# Fitting a minibinder to a Halorussus output domain

The binder covered a surface where a helix lies beside a β-strand in a halobacterial output domain-containing protein from Halorussus. Hydrophobic side chains line the space between them, with an acidic loop at one end and an arginine at the other. All structures and binding outcomes here are model predictions, and experiments might show otherwise.

Target sequence: MNEDNTVQILATDPEDGTYRVTYSYPSDPPSIAVPLAIVEMTDSDVMDLRPLYEATEVDPDALDDLFRPTASGAVRECNVTFRYHGYEVTVKSYGRIVIRETVFQ

Starting binder, 79 residues: SDDIAEAVRIIARLLKGENVRIEFNLPLEAFRAFIPGYEEDPDDPNAIIVPVPLDDGELVPLRLRADGTGRTTAEPLPQ

Computed backbone of the complex, before any changes:
Amino acid sequence: MNEDNTVQILATDPEDGTYRVTYSYPSDPPSIAVPLAIVEMTDSDVMDLRPLYEATEVDPDALDDLFRPTASGAVRECNVTFRYHGYEVTVKSYGRIVIRETVFQ
Amino acid sequence: SDDIAEAVRIIARLLKGENVRIEFNLPLEAFRAFIPGYEEDPDDPNAIIVPVPLDDGELVPLRLRADGTGRTTAEPLPQ
Repeated sequence: MNEDNTVQILATDPEDGTYRVTYSYPSDPPSIAVPLAIVEMTDSDVMDLRPLYEATEVDPDALDDLFRPTASGAVRECNVTFRYHGYEVTVKSYGRIVIRETVFQ
Repeated sequence: SDDIAEAVRIIARLLKGENVRIEFNLPLEAFRAFIPGYEEDPDDPNAIIVPVPLDDGELVPLRLRADGTGRTTAEPLPQ
């Protein structure tokens, strides 16, 4: 159901340019949730974003597998960090993504 | 456990890209306990080297390193 699509930007921290995003696995696995979050953050047309497999070195199926709950319902506690569309993206356990704007010195 | 071995196989697929960083909230000892066939990193006593077979038969060597806070980072080794 479309009402189960739960990619949401919960908060921004203007002091460090951080966007905190939630998603619901398996409705929106991280490989889908990350581009959707970028669209929401930038008010972009989704047709203008390149998918992860094209724009990054990240294997989207491996990313999704890492965060899939195991058969017992356990969740691996890990962080995966990569760059996508000029942002630093960290996919975290328990349906969280942190997206940070790149800062010039 | 089987869960740790599966995680290592997944991260070998992820770390074919050189701009991907992975951290686990597990001490290095958890990986030592459940991954057979690792070697100690001769250059870093806080790291191990794991040869990970992928589905295509390629062996991908990974370095798992303790970060000093009870977590473990994963990185590929250069070919």

The binder's first helix lay against target Ala62, Leu63, Asp65 and Leu66, while its residues 21 to 25 paired with the target strand at Glu77, Asn79 and Thr81. Each design was made from, and compared with, the best so far, called the template.

## 1. Positions 17, 18, 21 and 23

The first design changed binder glycine 17 to proline, glutamate 18 to isoleucine, arginine 21 to glutamine and glutamate 23 to lysine. Gly17 had grazed target Glu57, and Glu18 had made a backbone hydrogen bond to it. Arg21 and Glu23 paired with the target strand, Arg21 also forming a salt bridge with target Glu88.

Together the substitutions sharply lowered predicted affinity. Strand pairing survived and Pro17 packed against target Glu57, but the bond from position 18 and the salt bridge were gone, either a possible cost. The starting design remained the template.

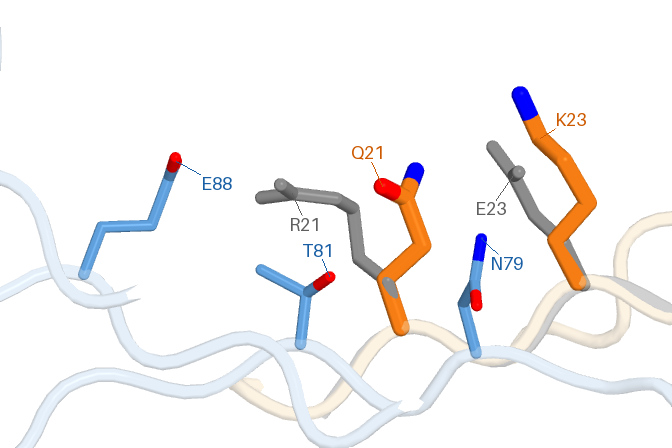
Arginine 21 to glutamine and glutamate 23 to lysine near target Asn79, Thr81 and Glu88, with old side chains gray, new ones orange and target residues blue. Each close-up shows one of several predicted models, with close polar atoms joined by dashes; the text follows the consensus of the predictions, so the two can differ.

## 2. Position 66

Binder alanine 66, in the third strand and without steady target contact, was changed to arginine. The computed verdict was that it mattered little. Arginine made no steady contact either, presumably being too far away, and was not kept.

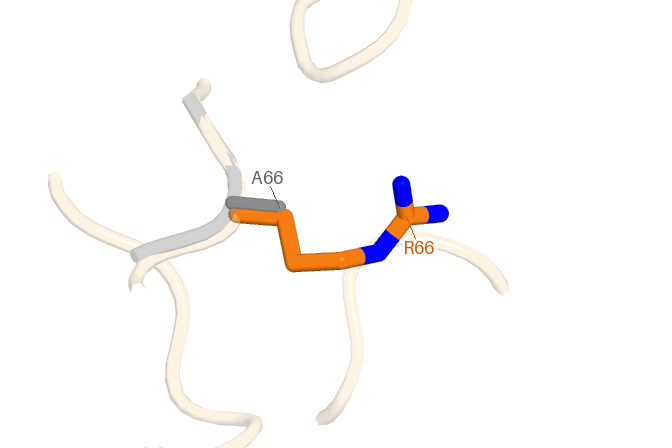
Alanine 66 to arginine, with no target residue close enough to draw.

## 3. Position 24

Binder phenylalanine 24, which packed from the first strand against target Leu66 and Cys78, became methionine. This made predicted binding stronger, and the design became the template.

Met24 retained only the contact with target Cys78, while binder Glu23 gained a hydrogen bond to target Asn79. A flexible side chain may have let the strands settle together, though the contacts do not clearly explain the gain.

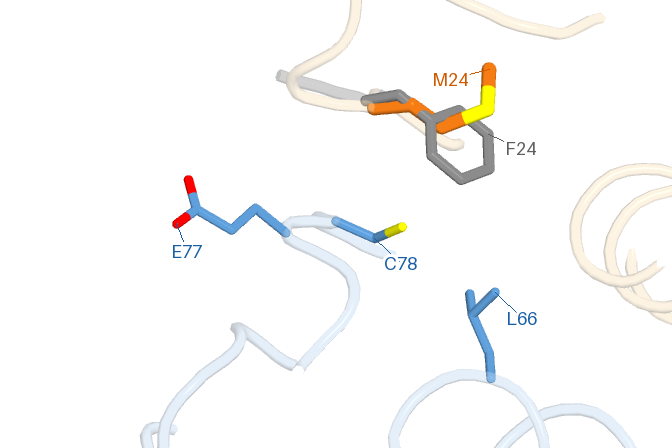
Phenylalanine 24 to methionine beside target Leu66, Glu77 and Cys78.

## 4. Positions 14, 17, 19 and 21

This design changed binder leucine 14 to phenylalanine, glycine 17 to lysine, asparagine 19 to valine and arginine 21 to leucine. Leu14 had packed against target Ala62, Leu63 and Leu66, the two loop residues had only brushed the target, and Arg21 had bridged to target Glu88.

With these substitutions, modelled affinity fell steeply, and the template stood. Phe14 additionally reached target Val58 and Lys17 met target Glu57, but the salt bridge vanished, as did the contacts of binder Glu18 and Met24. The larger ring may have displaced its neighbours.

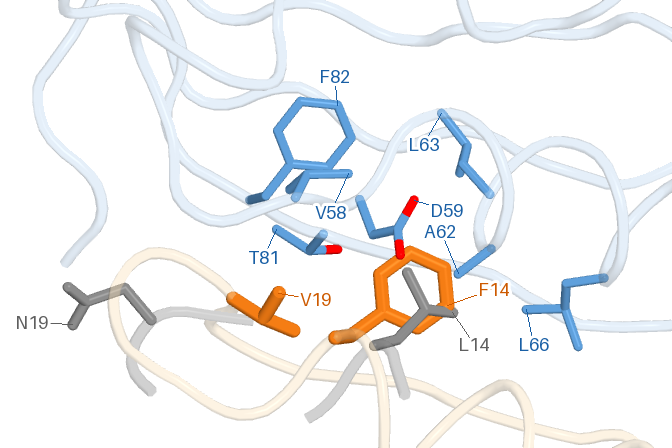
Leucine 14 to phenylalanine and asparagine 19 to valine, with target Val58, Ala62, Leu63, Leu66, Thr81 and Phe82.

## 5. Positions 3, 19 and 23

Next came binder aspartate 3 to arginine, asparagine 19 to aspartate and glutamate 23 to phenylalanine. Asp3 had rested on target Thr70, Asn19 made only glancing contacts, and Glu23 hydrogen-bonded to target Asn79.

The set left predicted affinity about unchanged and was not adopted. Arg3 still touched target Thr70, and Phe23 packed against target Asn79 with its backbone pairing intact, suggesting that the backbone mattered most there.

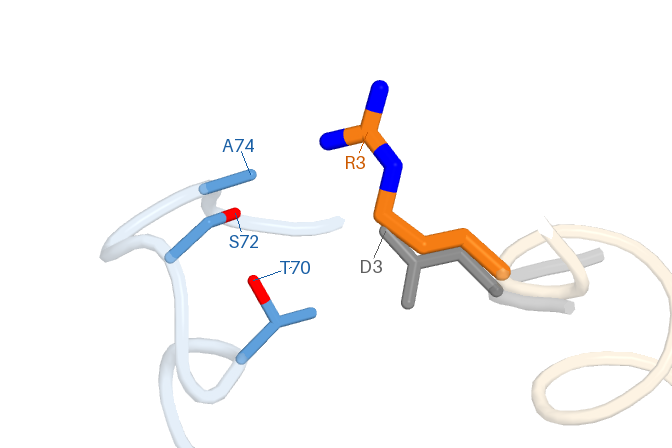
Aspartate 3 to arginine near target Thr70, Ser72 and Ala74.

## 6. Positions 20, 25 and 44

Binder valine 20 went to leucine, asparagine 25 to phenylalanine and aspartate 44 to glutamate. Val20 had skimmed the target, Asn25 hydrogen-bonded to target Glu77, and Asp44 had no steady contact.

The variant was predicted to be roughly neutral, so the template stayed. Leu20 packed against target Val58 and Phe82, and Phe25 lay along target residues 77 to 79. This packing may have offset the hydrogen bonds lost from the Asn25 side chain and binder Glu18.

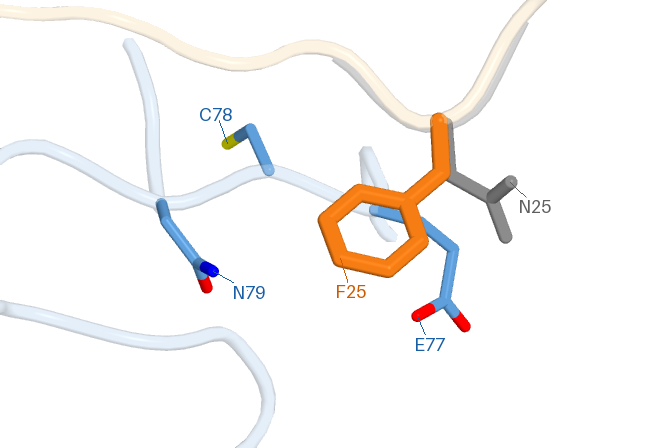
Asparagine 25 to phenylalanine against target Glu77, Cys78 and Asn79.

## 7. Positions 18, 24 and 55

Here binder glutamate 18 became proline, methionine 24 reverted to phenylalanine and aspartate 55 became glutamate. Glu18 had bonded to target Glu57 and Met24 had touched target Cys78, whereas Asp55 lay outside the interface.

These made computed binding little different and were set aside. The hydrogen bonds of binder Glu18 and the Glu23 side chain disappeared, but Phe24 regained target Leu66, and binder Leu14 reached target Val58, Asp59 and Val80. Methionine's advantage may therefore depend on its surroundings.

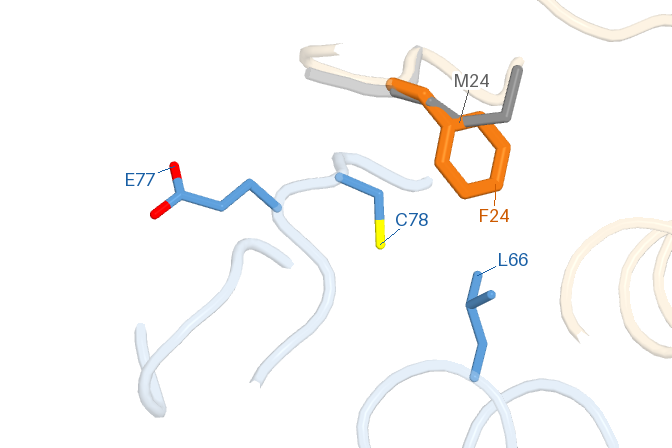
Methionine 24 to phenylalanine beside target Leu66, Glu77 and Cys78.

## 8. Positions 10, 13, 17 and 20

The substitutions were binder isoleucine 10 to tyrosine, arginine 13 to phenylalanine, glycine 17 to lysine and valine 20 to isoleucine. From the first helix, Ile10 had packed against target Ala62, Asp65 and Leu66, and Arg13 had formed a salt bridge with target Asp65. Gly17 and Val20 touched only lightly.

Predicted affinity dropped greatly, and the design was discarded. Tyr10 exchanged target Ala62 for Arg76, Phe13 could form no salt bridge, and binder Leu14 lost target Leu66. Two new rings may have been too bulky between the helices, although the loop changes could also have contributed.

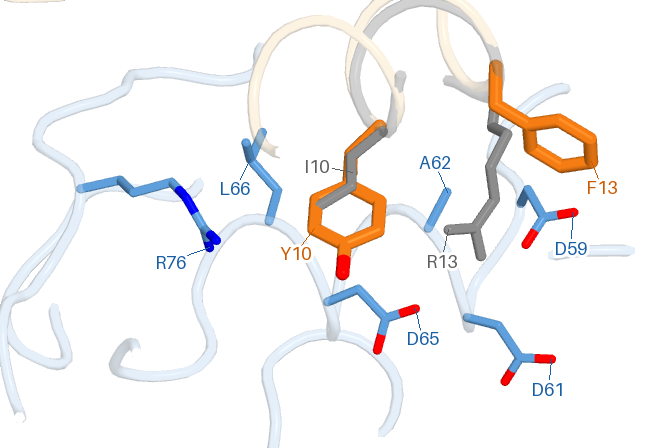
Isoleucine 10 to tyrosine and arginine 13 to phenylalanine, with target Asp59, Ala62, Asp65, Leu66 and Arg76.

## 9. Positions 10, 19, 20 and 23

This design took binder isoleucine 10 to aspartate, asparagine 19 to methionine, valine 20 to glutamine and glutamate 23 to leucine. Ile10 had sat on the target helix, Asn19 and Val20 made marginal contacts, and Glu23 bonded to target Asn79.

The combination cut modelled affinity severely and was dropped. Asp10 gained a salt bridge to target Arg76, and Met19 and Gln20 engaged target Glu57. However, Asp10 also put a carboxylate against target Leu66 and near the like-charged Asp65, plausibly a heavy penalty.

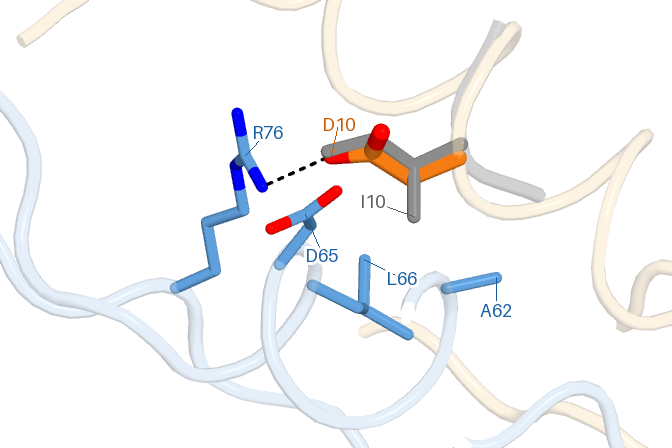
Isoleucine 10 to aspartate among target Ala62, Asp65, Leu66 and Arg76.

## 10. Position 13

Binder arginine 13, which touched target Ala62 and bridged to Asp65, was changed to tryptophan. The predicted effect was negligible, and arginine was retained. Trp13 still covered target Ala62 and both packed against and hydrogen-bonded to target Asp59, apparently compensating for the salt bridge. A large ring was thus tolerated here on its own.

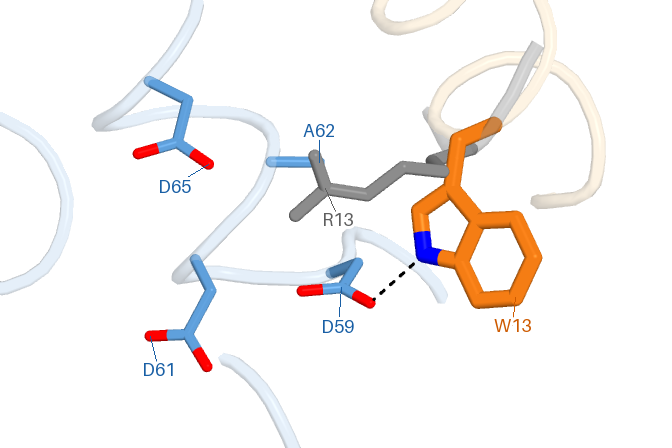
Arginine 13 to tryptophan near target Asp59, Asp61, Ala62 and Asp65.

## 11. Positions 13, 14 and 17

Binder arginine 13 became tyrosine, leucine 14 tryptophan and glycine 17 lysine. Arg13 and Leu14 had both lain on the target helix, with Gly17 just grazing target Glu57.

The trio made predicted binding much weaker, leaving the template in place. Tyr13 bonded to target Asp59, while Trp14 reached target Val58 and Val80 but lost Leu66. Crowding at position 14 was a plausible cause. Yet Lys17, again against target Glu57, had now appeared in three large losses and was equally suspect.

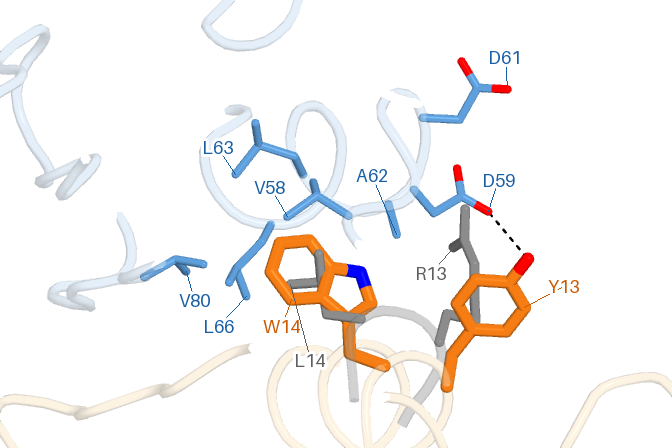
Leucine 14 to tryptophan and arginine 13 to tyrosine, with target Val58, Asp59, Ala62, Leu63, Leu66 and Val80.

## 12. Positions 7, 13, 17 and 25

This design changed binder alanine 7 to arginine, arginine 13 to tyrosine, glycine 17 to alanine and asparagine 25 to glutamine. Ala7 and Gly17 had brushed target Arg76 and Glu57 respectively, Arg13 bridged to target Asp65, and Asn25 bonded to target Glu77.

Computed affinity was essentially preserved, and nothing was carried forward. Arg7 packed against target Arg76, Ala17 against target Glu57 and Val58, and Gln25 kept the backbone pairing. Tyr13 made little contact, so its tolerance here pointed toward positions 14 and 17 in the previous loss.

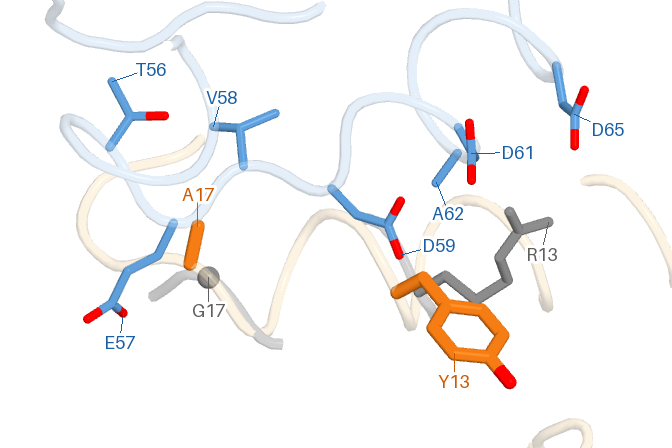
Arginine 13 to tyrosine and glycine 17 to alanine near target Glu57, Val58, Asp59, Ala62 and Asp65.

## 13. Positions 14, 24 and 25

Binder leucine 14 went to methionine, methionine 24 to tyrosine and asparagine 25 to histidine. Leu14 had packed on the target helix, Met24 on target Cys78 and Asn25 on target Glu77.

These held predicted affinity about level, and the template was unchanged. Met14 kept leucine's partners and added target Val58, Asp59 and Val80, suggesting that a flexible aliphatic chain fitted this site. Tyr24 added target Arg76, and His25 maintained the strand pairing.

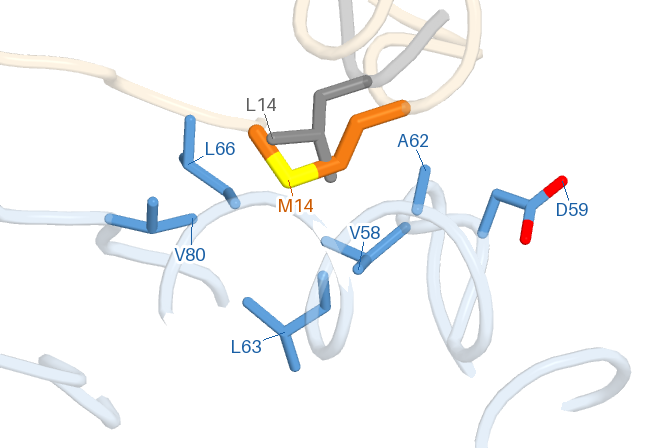
Leucine 14 to methionine among target Val58, Asp59, Ala62, Leu63, Leu66 and Val80.

## 14. Positions 16, 19 and 22

The substitutions were binder lysine 16 to arginine, asparagine 19 to glycine and isoleucine 22 to valine. Lys16 had no steady contact, Asn19 had only faint ones, and Ile22 packed against target Val80.

The modelled verdict was favorable, and this became the template. Val22 still met target Val80, and binder Val20 now packed against target Val58, though Glu18 lost its bond and Arg16 had no steady partner. Glycine's flexibility or the smaller valine may have eased the fit, but neither was tested alone.

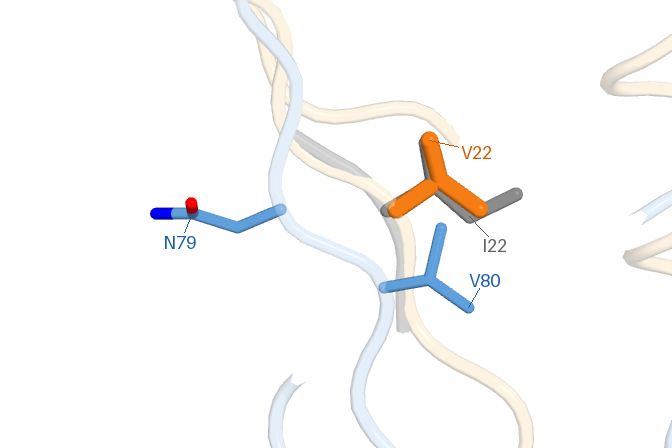
Isoleucine 22 to valine beside target Asn79 and Val80.

## 15. Position 6

Binder glutamate 6, which formed a salt bridge with target Arg76, was changed to lysine. The reversal made predicted binding no different to speak of and was not kept. Lys6 had no steady contact, suggesting that this peripheral bridge contributed little.

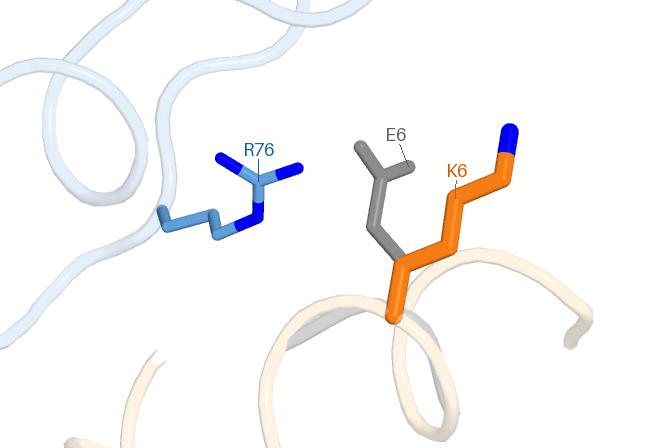
Glutamate 6 to lysine near target Arg76.

## 16. Positions 3, 34, 58 and 59

This design changed binder aspartate 3 to glutamate, phenylalanine 34 to asparagine, glutamate 58 to arginine and leucine 59 to isoleucine. Only Asp3 had steady contact, a salt bridge with target Arg76.

Predicted affinity climbed, and all four entered the template. The longer Glu3 hydrogen-bonded to target Thr70 and Ser72 instead. Binder Ile11 gained target Leu66, and Leu14 gained target Val58 and Asp59. Glu3 may have anchored the helix better, although the three substitutions outside the interface could have acted through the fold.

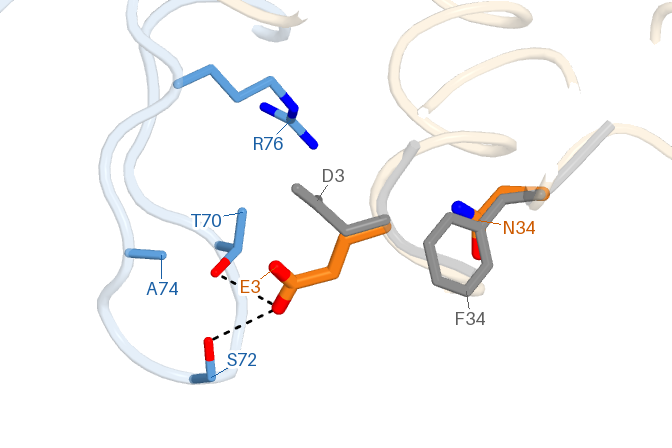
Aspartate 3 to glutamate and phenylalanine 34 to asparagine, with target Thr70, Ser72, Ala74 and Arg76.

## 17. Positions 11, 13 and 22

Binder isoleucine 11 became alanine, arginine 13 asparagine and valine 22 alanine. They had contacted target Leu66, Ala62 and Asp65, and Val80, respectively.

The changes lowered expected affinity and were rejected. All three shorter side chains lost most or all of their contact, and binder Leu14 came off target Leu66, probably leaving the hydrophobic centre underpacked.

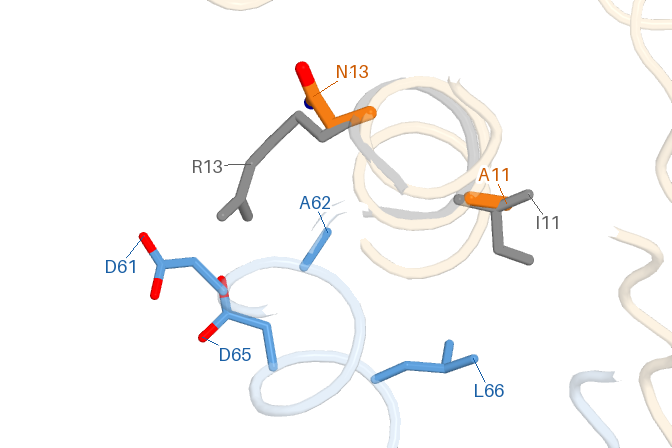
Arginine 13 to asparagine and isoleucine 11 to alanine near target Asp61, Ala62, Asp65 and Leu66.

## 18. Positions 6, 13 and 16

Binder glutamate 6 went to valine, arginine 13 to glutamate and arginine 16 to asparagine. Glu6 only brushed target Arg76, and Arg13 bridged to target Asp65. In this template Arg16 lay across the acidic loop, hydrogen-bonding to the backbone of target Tyr53, Thr56 and Val58.

The variant was predicted to be detrimental and was not kept. Glu13 and Asn16 scarcely reached the target, and binder Leu14 lost several partners. Removing two positive charges and adding a negative one probably suited this acidic surface poorly.

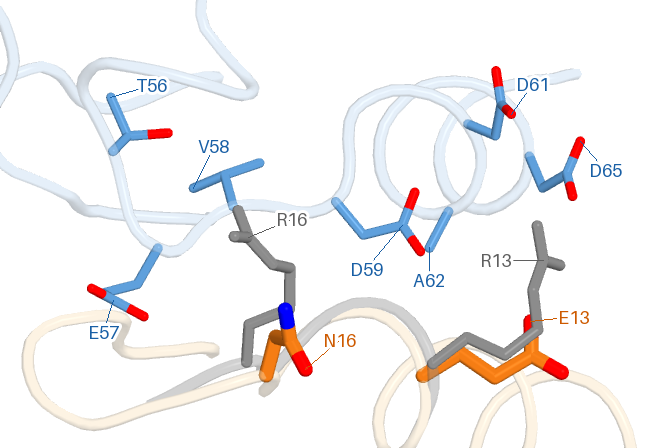
Arginine 16 to asparagine and arginine 13 to glutamate, with target Thr56, Glu57, Val58, Asp59 and Asp65.

## The best design

Design 16, which inherited the substitutions of designs 3 and 14, was the best overall. It was predicted to bind far better than the start, with a confidently modelled interface.

Its sequence: SDEIAEAVRIIARLLRGEGVRVEMNLPLEAFRANIPGYEEDPDDPNAIIVPVPLDDGRIVPLRLRADGTGRTTAEPLPQ

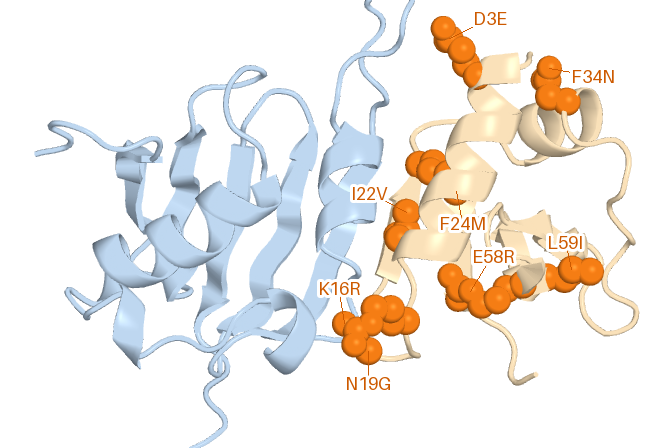
The whole final complex, with the target pale blue, the binder pale orange and side chains that differ from the start as orange spheres.

## What this target wants

The predictions favored aliphatic side chains at binder positions 10, 11, 14 and 22, covering target Val58, Ala62, Leu63, Leu66 and Val80, with methionine at 24 against target Cys78. They also favored continuous backbone pairing from binder 21 to 25, with considerable side-chain freedom at 23 and 25.

Around this centre, the preferred design placed Arg13 by target Asp65, Arg16 on the acidic loop, Arg21 by target Glu88 and Glu3 by target Thr70 and Ser72, with glycine at 19. Tryptophan served about equally at 13.

The predictions argued against tyrosine or aspartate at binder 10, aromatics at 14, lysine at 17, replacing Arg21, alanines at 11 and 22, and short polar or acidic residues at 13 and 16. Each of these appeared only alongside other substitutions, so the individual blame remains uncertain.